The binder covers a surface of strands, loops and a neighbouring helical patch on its target, an auto-transporter adhesin head GIN domain-containing protein from Bacteroidales. All structures and binding outcomes here are computed, not measured.

Target sequence: MDRINELKNLMQTGHCAESISMLHNTNDNAKKLMETYFYYIKACTQKDFPKLEFLRTHFGKQVAPFGGYVDATGEQKAHRNNALVGDSNVTMRTEGYNIVKCWVRHNSKLEVTATENSHLHIDCFENTEVKICIEGNAKVFVNQYGQSKVEISGNTANASVKLFDCETYK

Starting binder, a 65-residue minibinder: DPDTQILDVTEEELNILLREAGVPASSRGSFILNGHRITITPLEPNDEPEPLRPKYRLTIRPVRR

Folding the sequences together gives this model.
């Protein structure tokens, strides 16, 4: 499999895949990389592309300011879009009127306190684990795939969990 | 203003809030949700990919007591 050419094909509508090596060294490059990843997130997740080792090597820690959490641990900012990949073990809070989307993959663990008037949308896959405590008027929506585990507490009437009998998006 | 939240949203995200407030999806004025007045201002187009592109700025202020 040619992972670089596959990403290039996915990115051709708005970005040139040849510039991945050029994106390597700047925040603007890391931002565009994550924007492209999120734009194609369903295809990337469905096809398991890029593979985790590519994400570790070429995304790394530089993408964290833009919602890419690669083997990240501890308290992290809840961005508009967040991808937790590898062995991430992250705690977040959602608040205000923020609308937050998370993709939880591989063996990652996510713990969220959803508060105030925020909206939290989570798609979780593989052998991941998600814990959500719902406070205030926060609303939570979860799509659960694979062997993932979901635990919700607090204002559970504000949660909607959909269980899919499949490993990933169809 | 420390009580004001500014939030840039996509059209889909705006529709989530409008639906929660019980306000028509075509609304582009202001509306009340959970004790706050939310004012919708269109953003200038930019070169971000369409599904991720914020299209509106929400100015969110508590309703006067």
């Amino acid at each position: 499999m040619d992972r670089i050419n596959e990403l290039k094909n996915l990115m051709q509508t708005g970005h040139c895949a040849e510039s991945i090596s050029m994106l390597h060294n700047t925040n603007d490059n890391a931002k565009k990389l994550m924007e492209t990843y999120f734009y194609y997130i369903k295809a990337c997740t469905q096809k398991d592309f890029p593979k985790l080792e590519f994400l570790r090597t070429h995304f790394g820690k530089q993408v964290a300011p833009f919602g890419g959490y690669v083997d990240a641990t501890g308290e992290q900012k809840a961005h508009r879009n967040n991808a937790l990949v590898g062995d991430s073990n992250v705690t977040m809070r959602t608040e205000g009127y923020n609308i937050v989307k998370c993709w939880v993959r591989h063996n990652s663990k996510l713990e969220v306190t959803a508060t105030e008037n925020s909206h939290l949308h989570i798609d979780c896959f593989e052998n991941t684990e998600v814990k959500i405590c719902i406070e205030g008027n926060a609303k939570v929506f979860v799509n659960q795939y694979g062997q993932s585990k979901v635990e919700i507490s607090g204002n559970t009437a504000n949660a909607s969990v959909k269980l899919f009998d499949c490993e990933t998006y169809k | 203003d420390p009580d004001t939240q500014i939030l840039d949203v996509t059209e889909e995200e705006l529709n989530i809030l409008l639906r929660e407030a019980g306000v028509p999806a075509s609304s582009r004025g202001s509306f009340i949700l959970n004790g706050h007045r939310i004012t919708i201002t269109p953003l200038e187009p930019n070169d971000e990919p369409e599904p991720l592109r914020p299209k509106y700025r929400l100015t969110i202020r508590p309703v006067r007591r």

Mutations are always in the binder. Each variant is made from the working design, the best so far, and compared with it.

Thr59, in strand 4, has no steady target contact. Should I expect Thr59 to Ile to leave binding intact, or change it?

Result: Change it, for the better, in the prediction. Ile59 is carried forward. It makes no steady contact either, so the interface does not explain the gain.

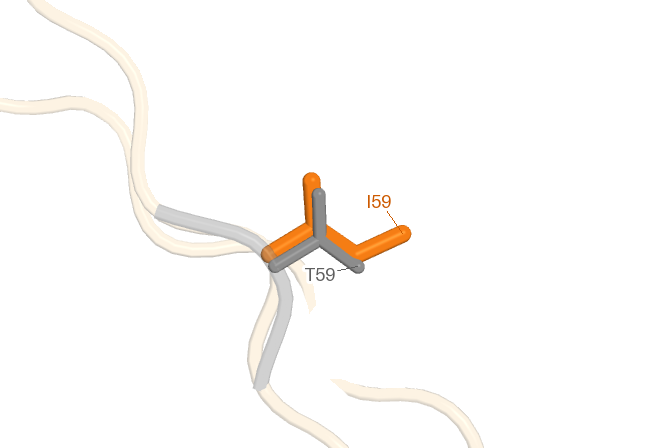
Thr59 to Ile, with the old side chain gray, the new one orange, and no target residue (blue in these close-ups) near enough to draw. Only one of the repeated predictions is pictured each time, with dashes for its possible hydrogen bonds; a bond that most other predictions lack is treated as absent in the text.

Glu20, in helix 1, hydrogen-bonds to target His119 and forms a salt bridge with Lys139. Claim: the Glu20 to Asp variant and the working design bind about equally. True or false?

Result: True, as predicted, so Glu20 stays. Asp20 keeps both interactions and rests against both partners, while binder Glu13 settles against target Arg80. A shorter acid apparently serves as well.

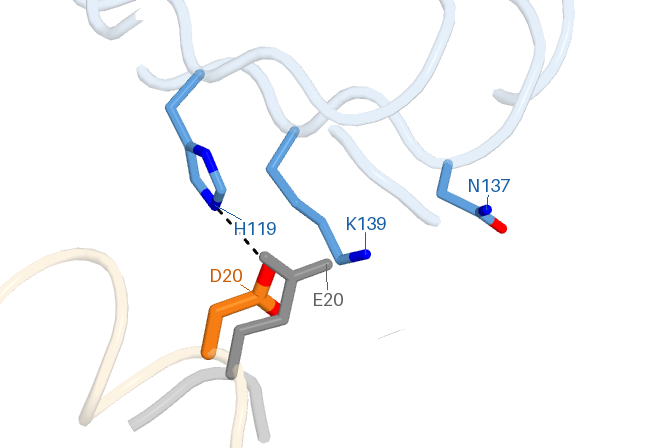
Glu20 to Asp, beside target His119, Asn137 and Lys139.

Ile16, in helix 1, lies against target His119, Glu20 pairs with His119 and Lys139, and loop residue Val23 has no steady contact. If the binder carried Ile16 to Ala, Glu20 to Arg and Val23 to Gly, would binding get stronger?

Result: No, it is predicted to weaken sharply, and the variant cannot be placed reliably on the target. Arginine may repel Lys139, and alanine offers His119 less surface, but neither effect is isolated.

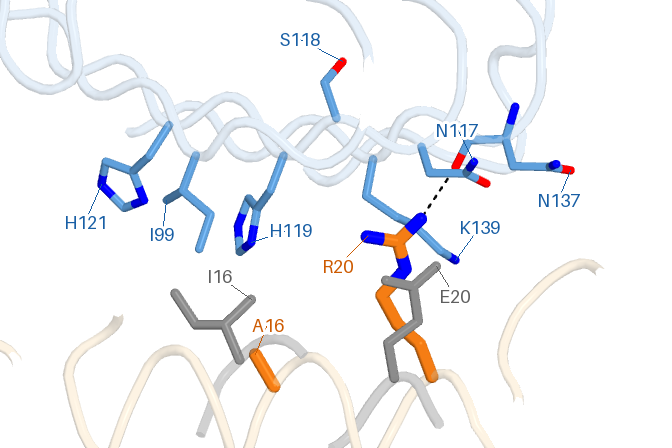
Glu20 to Arg and Ile16 to Ala, near target Ile99, His119, His121 and Lys139.

Leu33 (strand 2) and Ile60 (strand 4) press against target Tyr97, and the Leu33 backbone hydrogen-bonds to it. Loop residue Asp47 grazes target Lys32. How should a variant with Leu33 to Ile, Asp47 to Ser and Ile60 to Phe rank against the working design?

Result: Far below it in predicted binding, with no dependable arrangement of the complex. Altered branching and a bulky ring may spoil the fit around Tyr97.

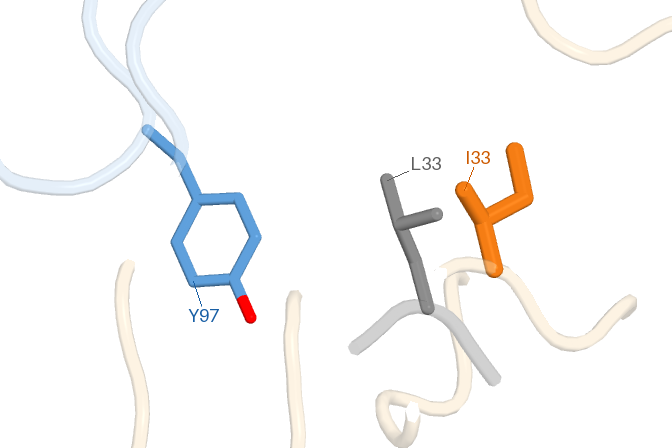
Leu33 to Ile, beside target Tyr97.

Glu12, in helix 1, forms a salt bridge with target Lys101, Leu33 holds Tyr97, and loop residue Leu52 leans on target Tyr39. What is the expected effect of Glu12 to Tyr, Leu33 to Trp and Leu52 to Arg?

Result: They are expected to diminish binding greatly, and the binder's position becomes uncertain. The lost charge pair, crowding at Tyr97 and a charge on a nonpolar contact could each contribute.

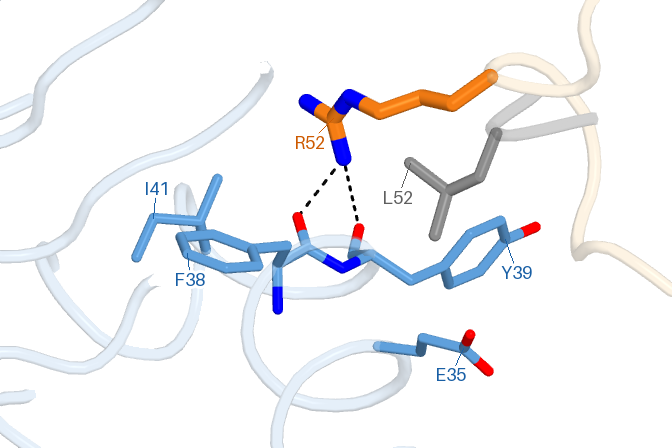
Leu52 to Arg, near target Glu35, Phe38, Tyr39 and Ile41.

In helix 1, Glu13 forms a salt bridge with target Arg80 and touches Ile99, while Leu18 has no steady contact. Loop residue Pro51 rests on target Tyr39. Should I expect Glu13 to Gly, Leu18 to Lys and Pro51 to Gly to change binding?

Result: Yes, for the better, by prediction, and all three are carried forward. Gly13 only brushes Ile99, and Lys18 and Gly51 make no steady contact. Binder Pro49 now meets target Glu35 and binder Pro54 meets Arg80, while binder Gln5 loses its hydrogen bonds to Tyr97 and Asn98. The glycines may let the binder reseat, though no single mutation can take the credit.

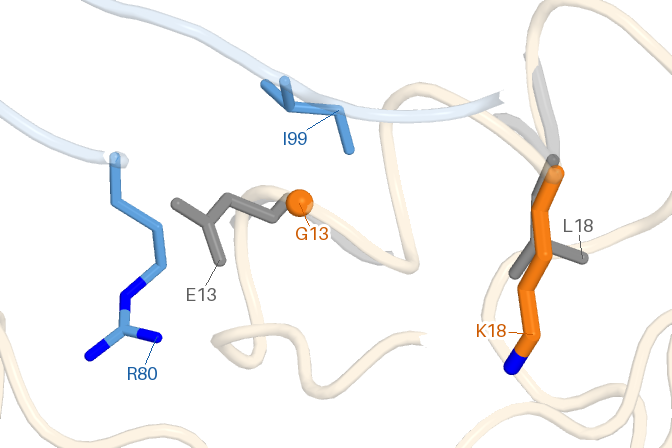
Glu13 to Gly and Leu18 to Lys, with target Arg80 and Ile99.

Glu20 still pairs with target His119 and Lys139. Claim: in this new background, the Glu20 to Asp variant binds about as well as the working design. True or false?

Result: True, the predictions are about equal, and Glu20 stays. Asp20 preserves the hydrogen bond and salt bridge, which probably matter more than side-chain length. Binder Ile16 gains contact with target His121, while binder Leu52 loses Tyr39.

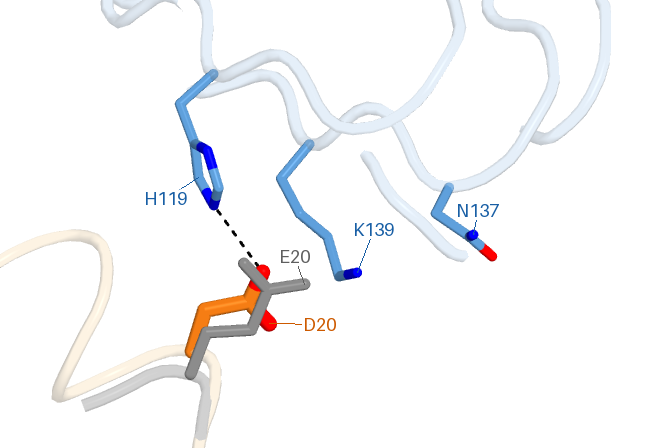
Glu20 to Asp, with target His119, Asn137 and Lys139.

Gln5, in strand 1, skims target Gly96 and Tyr97, Ile16 lies against His119, and loop residue Asn34 hydrogen-bonds to target Asn117. If the binder carried Gln5 to Arg, Ile16 to Met and Asn34 to Asp, would binding get stronger?

Result: No, predicted binding is much weaker, with no trustworthy placement. Aspartate lacks asparagine's side-chain hydrogen-bond donor and methionine is more flexible than isoleucine; either might matter.

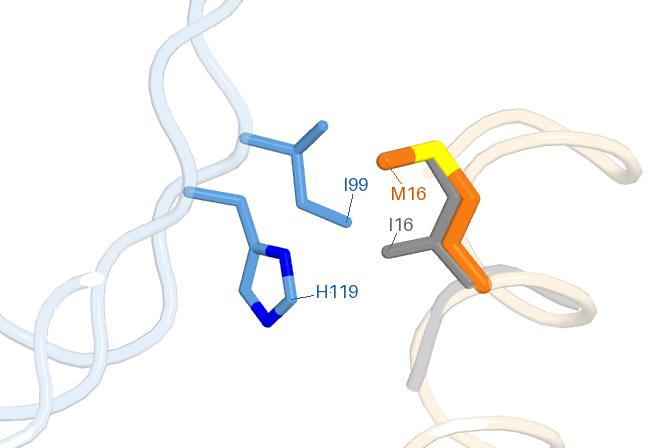
Ile16 to Met, overlaid on the working design's pose, near target Ile99 and His119.

In the binder's loops, Asn34 bonds to target Asn117, Asp47 now forms a salt bridge with Lys32, and Pro54 touches Arg80. How should a variant with Asn34 to Val, Asp47 to Thr and Pro54 to Ile rank?

Result: Far below the working design in predicted binding, and its position is unresolved. Valine's side chain cannot hydrogen-bond, threonine has no charge, and losing proline may loosen the loop.

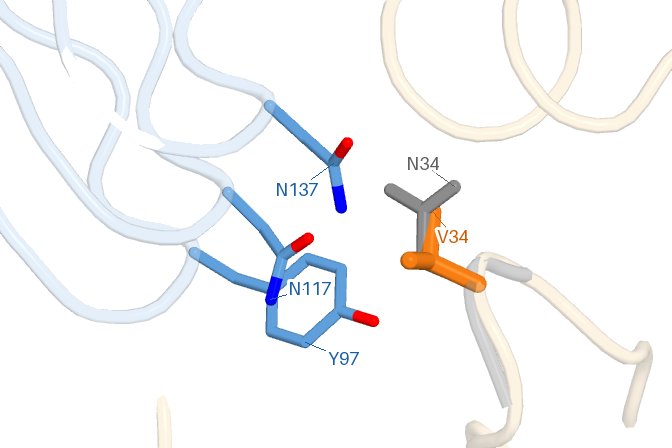
Asn34 to Val, overlaid on the working design's pose, near target Tyr97, Asn117 and Asn137.

Loop residue Ala25 has no steady target contact. What is the expected effect of Ala25 to Ser?

Result: It is expected to have essentially no effect, and Ala25 stays. Ser25 also makes no steady contact, which probably explains the indifference.

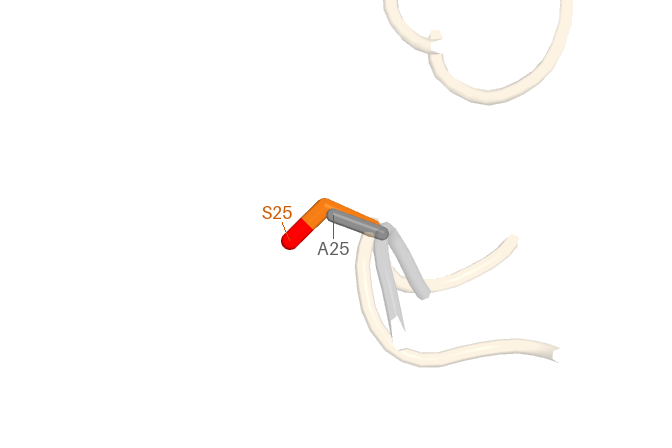
Ala25 to Ser, with no target residue close enough to draw.

Gln5 skims target Gly96 and Tyr97, Leu7 (strand 1) covers Tyr97 and Asn98, and Ile38 (strand 3) touches Tyr97. Should I expect Gln5 to Ser, Leu7 to Asp and Ile38 to Tyr to leave binding intact?

Result: No, the prediction is far worse, and no reliable binding arrangement emerges. A charge and a larger ring plausibly disrupt the nonpolar cradle around Tyr97.

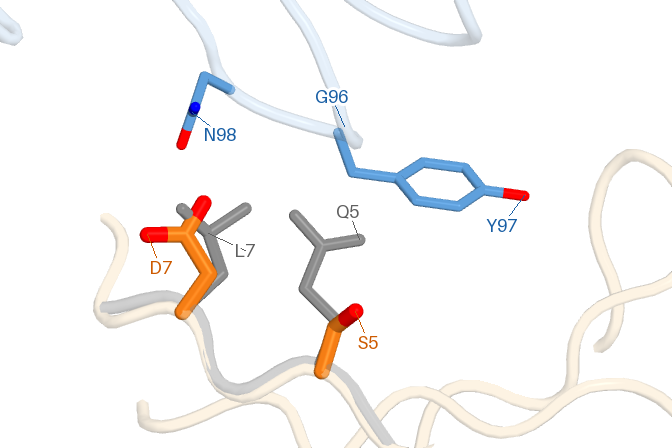
Leu7 to Asp and Gln5 to Ser, overlaid on the working design's pose, beside target Gly96, Tyr97 and Asn98.

Glu20 pairs with target His119 and Lys139, while Ala25 and Ile40 (strand 3) have no steady contact. Claim: a variant with Glu20 to Asp, Ala25 to Ser and Ile40 to Tyr binds about as well as the working design. True or false?

Result: False; the variant is predicted to bind better and becomes the working design. Asp20 keeps both interactions and lies against Lys139 too, while Ser25 and Tyr40 make no steady contact. The first two mutations are neutral alone, which points to Tyr40 or to the combination. The contacts do not show why.

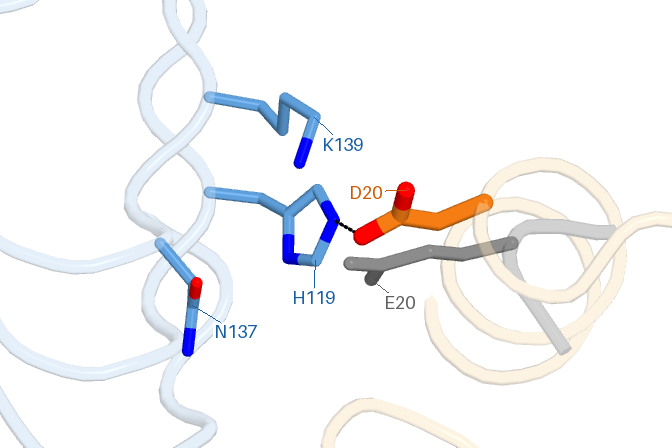
Glu20 to Asp, near target His119, Asn137 and Lys139.

Asp20 engages target His119 and Lys139, Asp47 pairs with Lys32, and Ile60 touches Tyr97. If the binder carried Asp20 to Glu, Asp47 to Phe and Ile60 to Val, would binding get stronger?

Result: No, it is predicted to weaken instead. Glu20 keeps the polar interactions with less close contact, Val60 still reaches Tyr97, and binder Gln5 regains a hydrogen bond to the Tyr97 backbone. Phe47 makes no steady contact, so the lost salt bridge is a plausible but unproven cause.

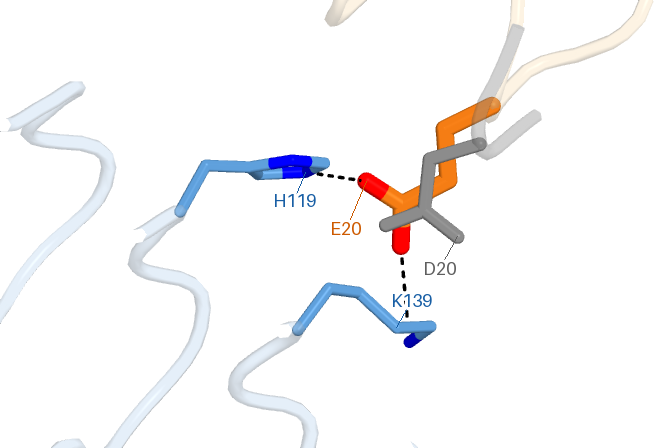
Asp20 to Glu, beside target His119 and Lys139.

Leu17, in helix 1, sits against target Ile99. How should the Leu17 to Met variant rank against the working design?

Result: Far below it in predicted binding. Met17 touches both Ile99 and Tyr97, while binder Ile38 loses contact with Tyr97. The longer side chain seems to intrude on a well-fitted cluster, so an added contact need not help.

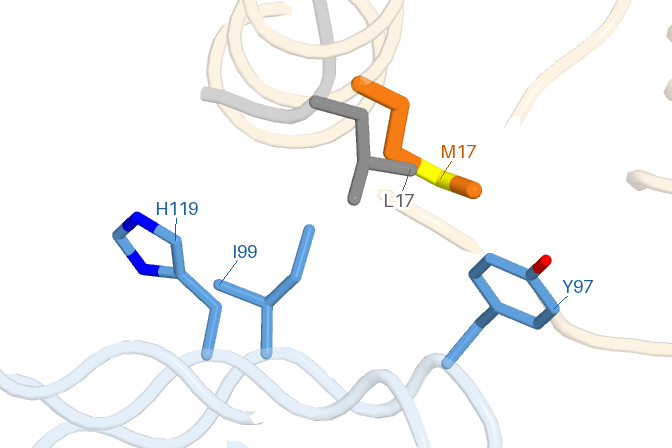
Leu17 to Met, with target Tyr97, Ile99 and His119.

Gly13 brushes target Ile99, and Ile38 and Ile60 both touch Tyr97. What is the expected effect of Gly13 to Ile, Ile38 to Gln and Ile60 to Tyr?

Result: They are expected to diminish binding severely, leaving the binder's placement in doubt. Added polarity and bulk beside Tyr97 may be responsible, as may branching at position 13.

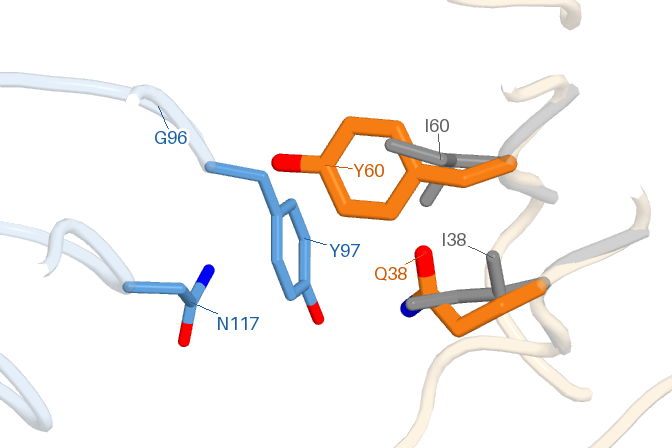
Ile60 to Tyr and Ile38 to Gln, overlaid on the working design's pose, near target Gly96, Tyr97 and Asn117.

Glu12 pairs with target Lys101, Ile16 lies against His119 and His121, and Leu33 holds Tyr97. Should I expect Glu12 to Gly, Ile16 to Leu and Leu33 to Met to change binding?

Result: Yes, much for the worse, as modelled. Gly12 has no steady contact, Leu16 trades His121 for Ile99, and binder Asp20 no longer rests against His119. Met33 retains leucine's contacts. The missing salt bridge and altered helix fit are likely contributors.

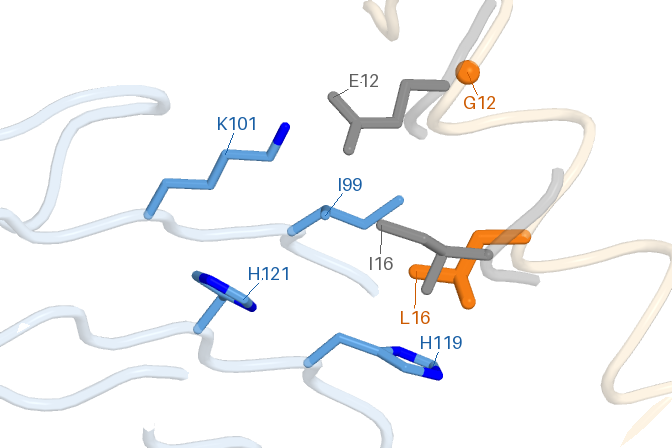
Ile16 to Leu and Glu12 to Gly, near target Ile99, Lys101, His119 and His121.

Leu7 covers target Tyr97 and Asn98. Claim: the Leu7 to Ile variant and the working design bind about equally. True or false?

Result: False; the variant is predicted to bind worse. Ile7 touches the same residues, so the contacts alone offer no explanation. Branching nearer the backbone may fit less well.

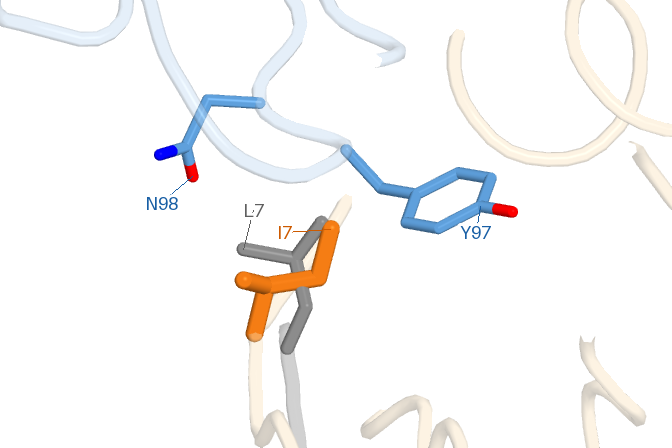
Leu7 to Ile, beside target Tyr97 and Asn98.

His36, in strand 3, touches and hydrogen-bonds to target Tyr97. Asp47 pairs with Lys32, and loop residue Glu48 lies against the like-charged target Glu35. If the binder carried His36 to Met, Asp47 to Trp and Glu48 to Gly, would binding get stronger?

Result: No, it is predicted to weaken greatly, and the binder sits differently. Met36 touches Tyr97, Asn98 and Ile99 without the hydrogen bond, Trp47 grazes target Tyr40, and Gly48 has no steady contact. The lost polar anchors probably outweigh any relief of repulsion.

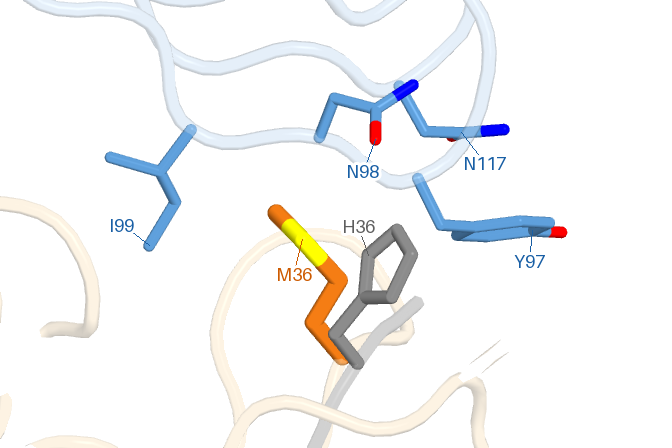
His36 to Met, with the old binder overlaid on the new pose, near target Tyr97, Asn98, Ile99 and Asn117.

The best design overall combines Glu13 to Gly, Leu18 to Lys, Glu20 to Asp, Ala25 to Ser, Ile40 to Tyr, Pro51 to Gly and Thr59 to Ile. It is predicted to bind far better than the start, with a confidently modelled interface.

Final binder: DPDTQILDVTEEGLNILKRDAGVPSSSRGSFILNGHRITYTPLEPNDEPEGLRPKYRLIIRPVRR

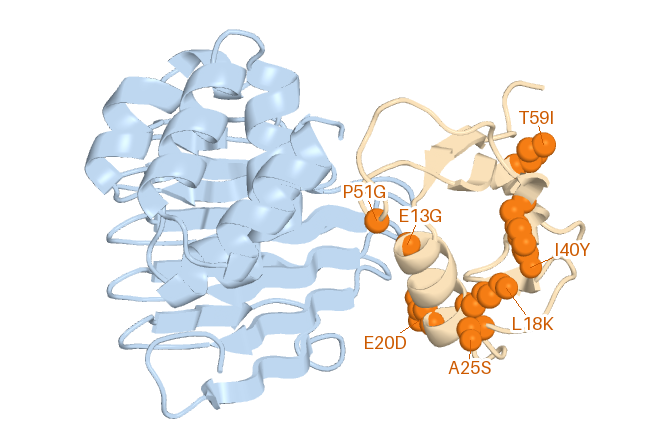
The whole final complex, with the target pale blue, the binder pale orange and side chains that differ from the start as orange spheres.

The predictions favor a snug cradle for target Tyr97, built from binder Leu7, Leu33, Ile38 and Ile60, with hydrogen bonds from His36 and the Leu33 backbone. On helix 1 they favor Leu17 against target Ile99, Ile16 against His119 and His121, an acid at 12 for Lys101, and an acid at 20 for His119 and Lys139. In the loops, binder Asn34 bonds to target Asn117, Asp47 pairs with Lys32, Pro49 and Leu52 cover the helical patch around Tyr39, and Pro54 meets Arg80.

They disfavor even conservative swaps such as methionine at 17 or isoleucine at 7. Adding bulk or charge around Tyr97, or removing the acids that face the target's lysines, also looks unfavorable, though that evidence comes from combined mutations. The predicted gains all come from variants that preserve the central contacts and include changes at positions with no steady target contact.